Biochemist: How does a binder grip a largely helical surface crowded with both positive and negative charges? The target is the RsbT co-antagonist protein RsbRD N-terminal domain-containing protein from Actinomycetota.

Its sequence: MLTRRFIKMIETRADKVAKLWLKEVRQSKYTPTYHRFPEELLFERAMAIYERLGYWLSPETKKEEIRHFYMNLGARRFQEGFKLDEVIMAIILLKRYLWLEVLSEGLTSTNLELYQALELNNQVVLYFDRSIYYTTQGFMEALESAQAVGQV

The starting 71-residue minibinder: SEEDQLELLDRIAERVNKGDFSNASAPDDFYQELDEIFVEHGNSPKIKERIVKIVKRVGRRFREAQRKQRQ

Modelled complex:
Amino acid sequence: MLTRRFIKMIETRADKVAKLWLKEVRQSKYTPTYHRFPEELLFERAMAIYERLGYWLSPETKKEEIRHFYMNLGARRFQEGFKLDEVIMAIILLKRYLWLEVLSEGLTSTNLELYQALELNNQVVLYFDRSIYYTTQGFMEALESAQAVGQV
Amino acid sequence: SEEDQLELLDRIAERVNKGDFSNASAPDDFYQELDEIFVEHGNSPKIKERIVKIVKRVGRRFREAQRKQRQ
């Protein structure tokens, strides 16, 4: 119940969290290509995760849909000229700003709220670990395909 | 051609206007289509601007649909 409240809180504040993420990726030395990419597209990419967090974390969401989404994401980042390490950093930062917003809510000192925050963190970590794995696969498949075509 | 891509984008915008955004995954197909056009044609300022406009509309339509479901 409280875990669902944190998820709803993030979804309600998605624009705030996405703007914080956007500010970071457009200035971080670890994400240089993001400095030149259109802000409006980047914002909606972050919103696609934050405003639908319940969908992404739900056990009823088919794992194949999540895999397909991140495989395509990886391939598109390659085609857009991003490097793999900065794409992975941008996903790590999605997780970071999600968690910072949960913490900024000012968790009460009750043991129940602490356990529920840790349970949410476990779900979030698993989700983002898988997304990084699938993004890497999609990126590498696109890279390998491009190398095979460009053999000269 | 640029004119052909702008016409394609106009047809995508029509589908967005008529789309059902009640499903949580509803925006994904639109974003994928728009990303594909951007990769191949995003160097055109007109095409880029049109894509950005449609991307924002998809997001707005989804957020409007989510608010209505909560009422």

Structural biologist: It faces that surface mainly with helices 2 and 3. The structures and binding changes here are all predictions, not measurements.

Biochemist: The first trial combines the binder replacements p.Glu36Asp and p.Lys48Ala. Glu36, in helix 2, salt-bridges target Arg76; Lys48, in helix 3, rests against target Pro38. Is association expected to be less stable?

Structural biologist: Yes, predicted association is far less stable, so the starting design remains the current lead. No reliable pose emerges to show which replacement is responsible.

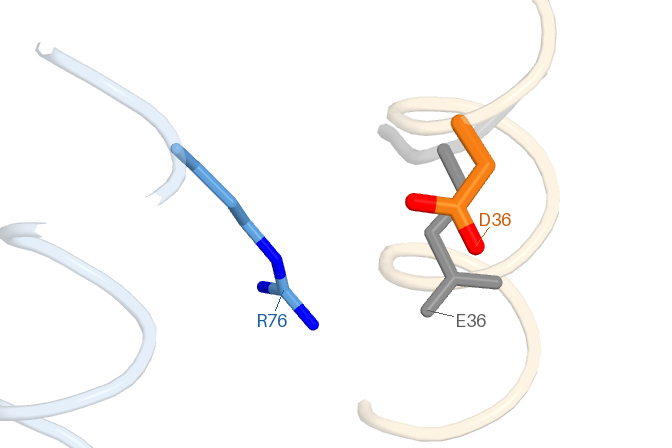
Replacement p.Glu36Asp near target Arg76, with the old side chain gray, the new orange and target residues blue. The close-ups each come from a single predicted structure, whose polar contacts are dashed; the text goes by what most predictions agree on, which may be fewer bonds.

Biochemist: How do p.Ser25Lys, p.Gln32Asn and p.Phe38Leu, in helix 2, affect recognition? Ser25 grazes target Arg52, Gln32 grazes target Asn72 and Arg76, and Phe38 contacts target Phe37, Pro38 and Leu41.

Structural biologist: Predicted recognition improves greatly, and all three carry forward. Lys25 lies against target Tyr55 and salt-bridges target Glu65, Asn32 brushes Arg76, and Leu38 keeps only Phe37. Binder Val52 gains target Leu41. The new charge pair may help, but no replacement is isolated.

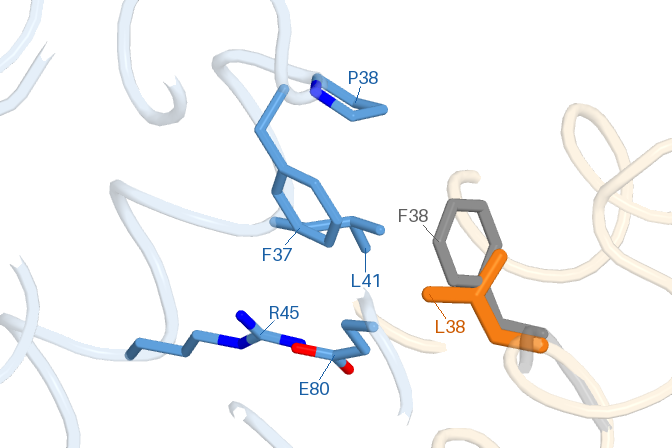
Replacement p.Phe38Leu among target Phe37, Pro38 and Leu41.

Biochemist: Binder Asp35, in helix 2, salt-bridges target Arg45 and Arg76 but sits near target Glu80. Is p.Asp35Lys a gain or a loss?

Structural biologist: A large predicted loss, with no dependable pose. Repulsion from the arginines probably outweighs any attraction to Glu80.

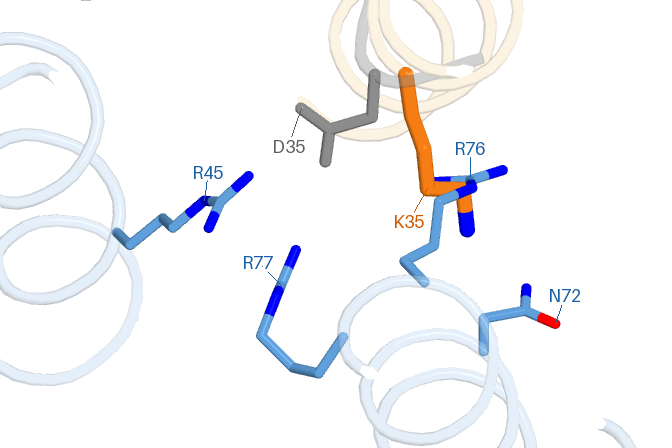
Replacement p.Asp35Lys overlaid on the earlier pose, near target Arg45, Arg76 and Arg77.

Biochemist: Binder Lys56, in helix 3, leans on target Glu40. Is the p.Lys56Met variant expected to bind worse?

Structural biologist: No, it is predicted to bind better and becomes the current lead. Methionine keeps that contact; its uncharged chain may fit better against the glutamate's carbons.

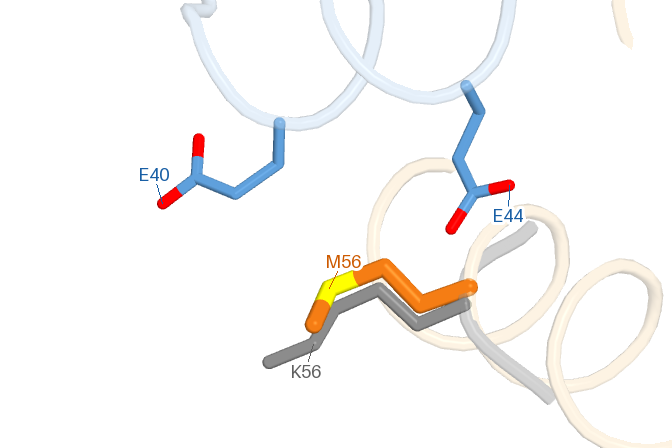
Replacement p.Lys56Met beside target Glu40 and Glu44.

Biochemist: Could p.Val39Ile with p.Glu40Lys, in helix 2, tighten the predicted hold? Val39 touches target Gln79; the binder's own Glu40 has no consistent target partner.

Structural biologist: Yes, the modelled hold tightens, and both stay. Ile39 reaches target Arg76, Gln79 and Glu80, Lys40 finds no lasting partner, and binder Asp35 gains a bridge to target Arg77. Fuller packing may help, as may the altered charge.

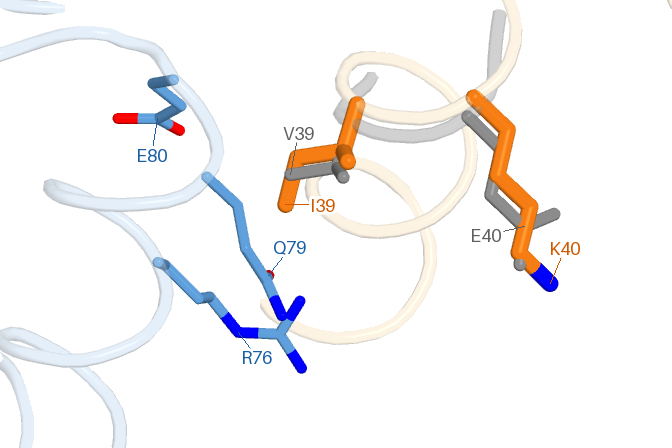
Replacements p.Val39Ile and p.Glu40Lys, with target Arg76, Gln79 and Glu80.

Biochemist: Do p.Leu38Ile, p.Lys48Phe and p.Met56Lys destabilise the modelled association? Leu38 contacts target Phe37, Lys48 skims target Pro38, and Met56 meets target Glu40.

Structural biologist: Yes, computed stability falls sharply, leaving no trustworthy pose. Restoring Lys56 undoes an earlier gain, though the other two may also fit poorly.

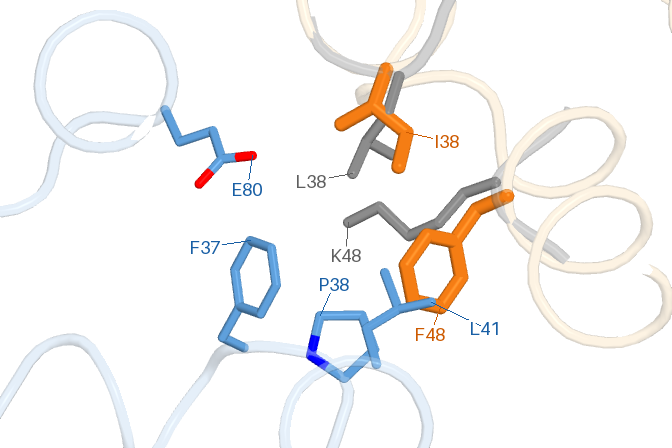
Replacements p.Leu38Ile and p.Lys48Phe overlaid on the earlier pose, near target Phe37 and Pro38.

Biochemist: Binder Tyr31, in helix 2, only brushes target Glu44. What does p.Tyr31Leu do to recognition?

Structural biologist: Predicted recognition suffers badly. Leu31 makes no lasting contact; binder Asp35 loses target Arg77, while binder Asn32 gains a hydrogen bond to target Arg76. The contacts hardly explain so large a drop, though tyrosine's reach and hydroxyl may matter.

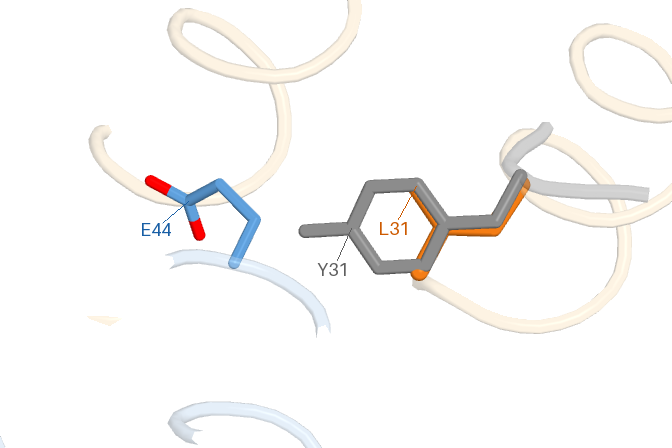
Replacement p.Tyr31Leu near target Glu44.

Biochemist: Gain or loss for p.Asn32Asp, p.Glu36Leu and p.Val52Ile? Asn32 hydrogen-bonds to target Asn72, Glu36 bridges target Arg76, and Val52, in helix 3, contacts target Glu40 and Leu41.

Structural biologist: Seemingly a wash in the prediction, so the current lead stands. Leu36 loses Arg76, Asp32 takes up that salt bridge, and Ile52 adds target Pro38. One acid may be standing in for the other.

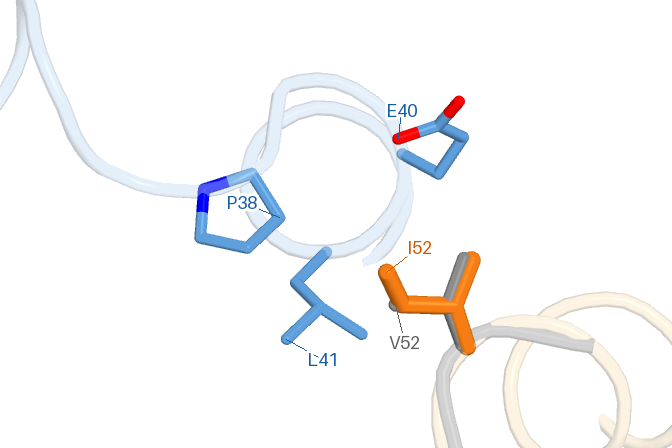
Replacement p.Val52Ile beside target Pro38, Glu40 and Leu41.

Biochemist: Is the variant with p.Lys25Arg, p.Asp35Lys and p.Phe62Leu predicted to bind worse? Lys25 engages target Tyr55 and Glu65, Asp35 bridges target Arg45 and Arg77, and Phe62, in helix 3, lies against target Glu51 and Arg52.

Structural biologist: Yes, far worse by prediction, with no credible pose. Lys35 is damaging alone and could suffice to explain this.

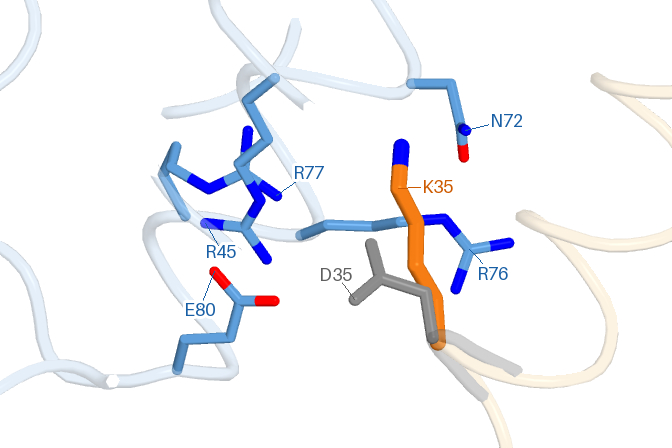
Replacement p.Asp35Lys overlaid on the earlier pose, near target Arg45, Arg76, Arg77 and Glu80.

Biochemist: Could p.Asn32Glu give a tighter modelled hold, replacing the amide bonded to target Asn72?

Structural biologist: No, the expected hold stays similar, and Asn32 remains. Glutamate only grazes target Asn72 and Arg76; attraction to the arginine may offset the lost bond.

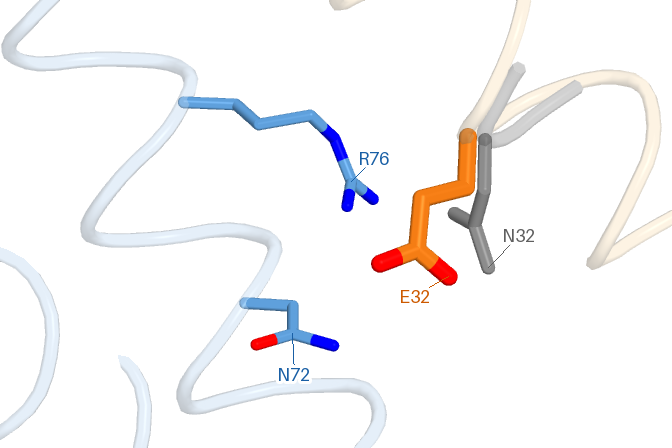
Replacement p.Asn32Glu near target Asn72 and Arg76.

Biochemist: Do p.Asp35Pro and p.Gly59Arg make the predicted association less stable? Asp35 pairs with target Arg45 and Arg77; Gly59, in helix 3, just reaches target Glu44.

Structural biologist: Yes, far less stable as modelled, and the pose is uncertain. Proline removes the acid and may distort helix 2, while arginine may crowd the interface.

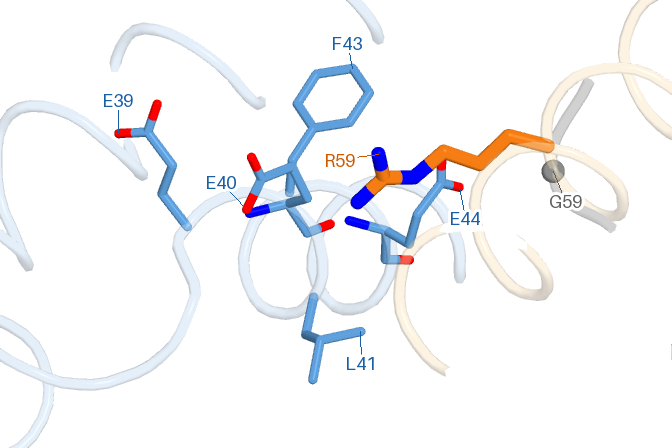
Replacement p.Gly59Arg overlaid on the earlier pose, near target Glu40, Phe43 and Glu44.

Biochemist: How does recognition respond to p.Asp28Ser and p.Val55Ala? Asp28, in helix 2, salt-bridges target Arg52; Val55, in helix 3, sits against target Leu41 and Glu44.

Structural biologist: It suffers greatly in the prediction. Both smaller residues scarcely reach those partners, and binder Lys25 loses target Tyr55 and its bridge to target Glu65. Extra packing by binder Tyr31 and Asn32 apparently cannot compensate.

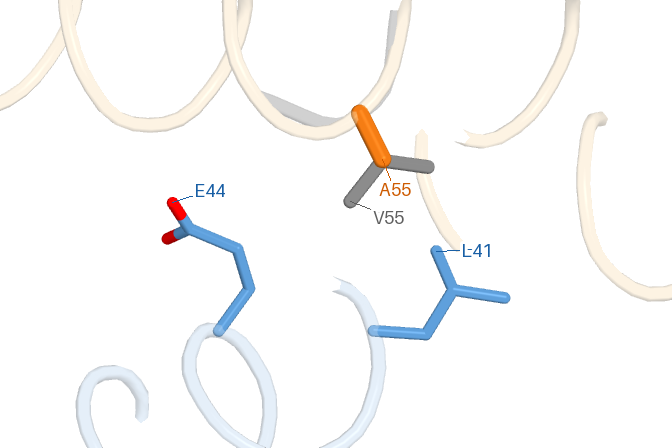
Replacement p.Val55Ala beside target Leu41 and Glu44.

Biochemist: Is p.Phe62Tyr, at the ring against target Glu51 and Arg52, a gain or a loss?

Structural biologist: Seemingly neither, as computed, so Phe62 stays. Tyrosine keeps both contacts, suggesting the hydroxyl adds little. Binder Asp35 loses its bridge to target Arg77 without evident cost.

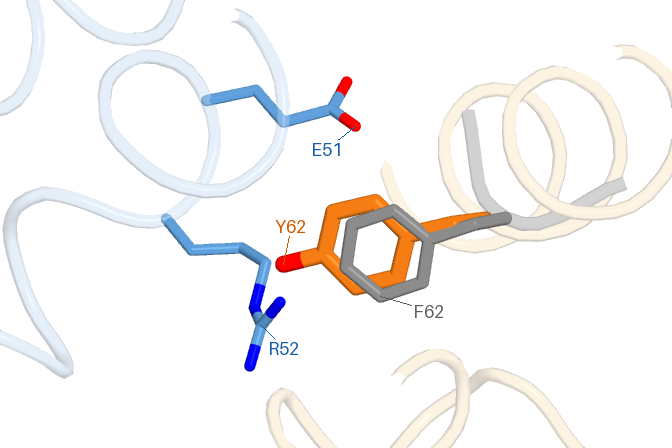
Replacement p.Phe62Tyr beside target Glu51 and Arg52.

Biochemist: The lone replacement p.Glu36Asp shortens the acid paired with target Arg76. Is that variant expected to bind worse?

Structural biologist: No, it is predicted to bind better and becomes the current lead. The bridge persists and binder Asn32 now also nestles against Arg76, perhaps a snugger arrangement. That casts suspicion on p.Lys48Ala in the first trial, although the background differs.

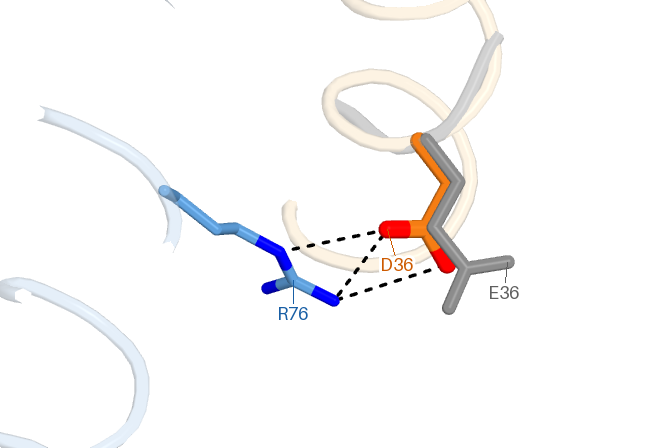
Replacement p.Glu36Asp beside target Arg76.

Biochemist: Could p.Lys25Trp, p.Asn32Tyr and p.Arg63Lys tighten the modelled hold? Lys25 engages target Tyr55 and Glu65, and Asn32 hydrogen-bonds to target Asn72 and Arg76. Arg63, in helix 3, bridges target Glu44 and Glu51 and touches target Met47.

Structural biologist: No, the predicted hold is far looser, with no convincing pose. The bulky rings may disrupt polar pairings, and lysine may not span both glutamates.

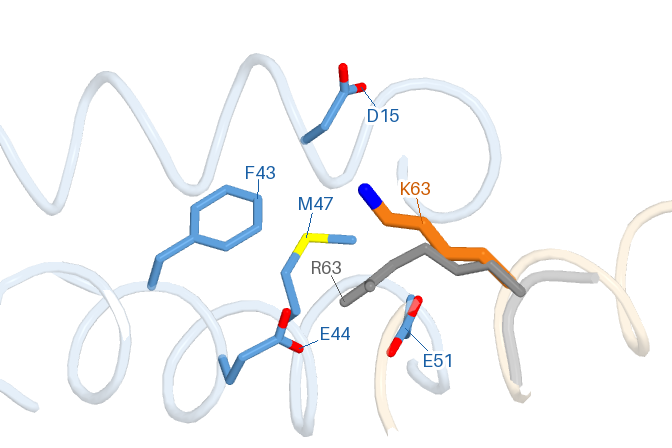
Replacement p.Arg63Lys overlaid on the earlier pose, near target Glu44, Met47 and Glu51.

Biochemist: Does p.Met56Asn, at the contact with target Glu40, destabilise the predicted association?

Structural biologist: Yes, modelled association is less stable. Asparagine only skims target Glu40 and Glu44, so being uncharged seems insufficient without methionine's nonpolar length.

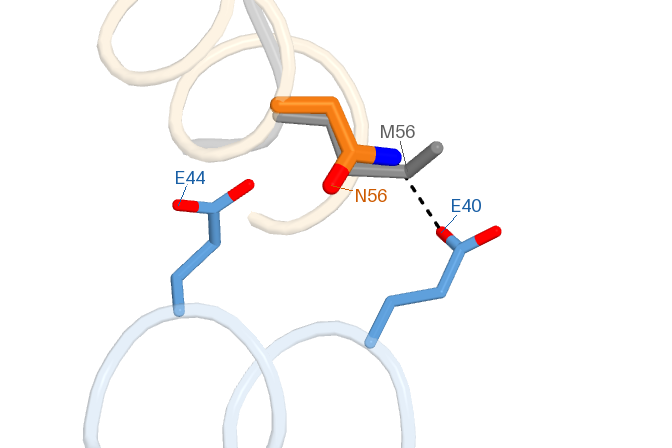
Replacement p.Met56Asn near target Glu40 and Glu44.

Biochemist: Which design is best overall?

Structural biologist: The one carrying p.Ser25Lys, p.Gln32Asn, p.Glu36Asp, p.Phe38Leu, p.Val39Ile, p.Glu40Lys and p.Lys56Met. It has a confidently modelled interface and is predicted to bind far better than the start.

Its sequence: SEEDQLELLDRIAERVNKGDFSNAKAPDDFYNELDDILIKHGNSPKIKERIVKIVMRVGRRFREAQRKQRQ

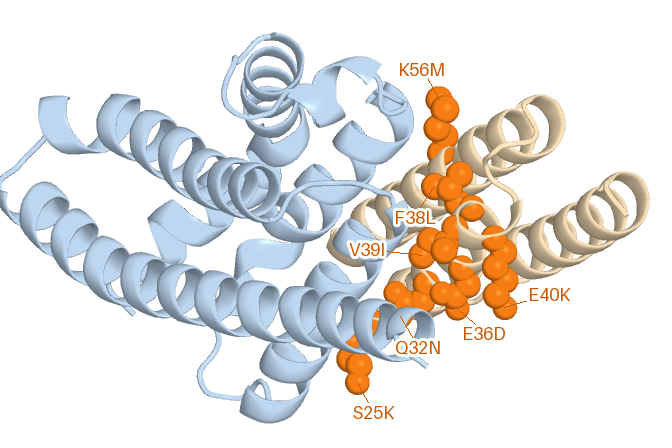
The final complex, with the target pale blue, the binder pale orange and changed side chains as orange spheres.

Biochemist: What does this target want from a binder?

Structural biologist: The predictions favor matched charges: binder Asp28, Asp35 and Asp36 facing the target's arginines, with binder Lys25 and Arg63 facing its glutamates. Around these, they favor nonpolar packing by binder Leu38, Ile39, Val52, Val55 and Met56, plus tyrosine at 31 and phenylalanine or tyrosine at 62. Position 32 accepts asparagine or an acid. Many of these preferences rest on combined replacements. The clearest things to avoid, each isolated in a trial, are lysine at binder position 35, leucine at 31 and a short polar side chain at 56.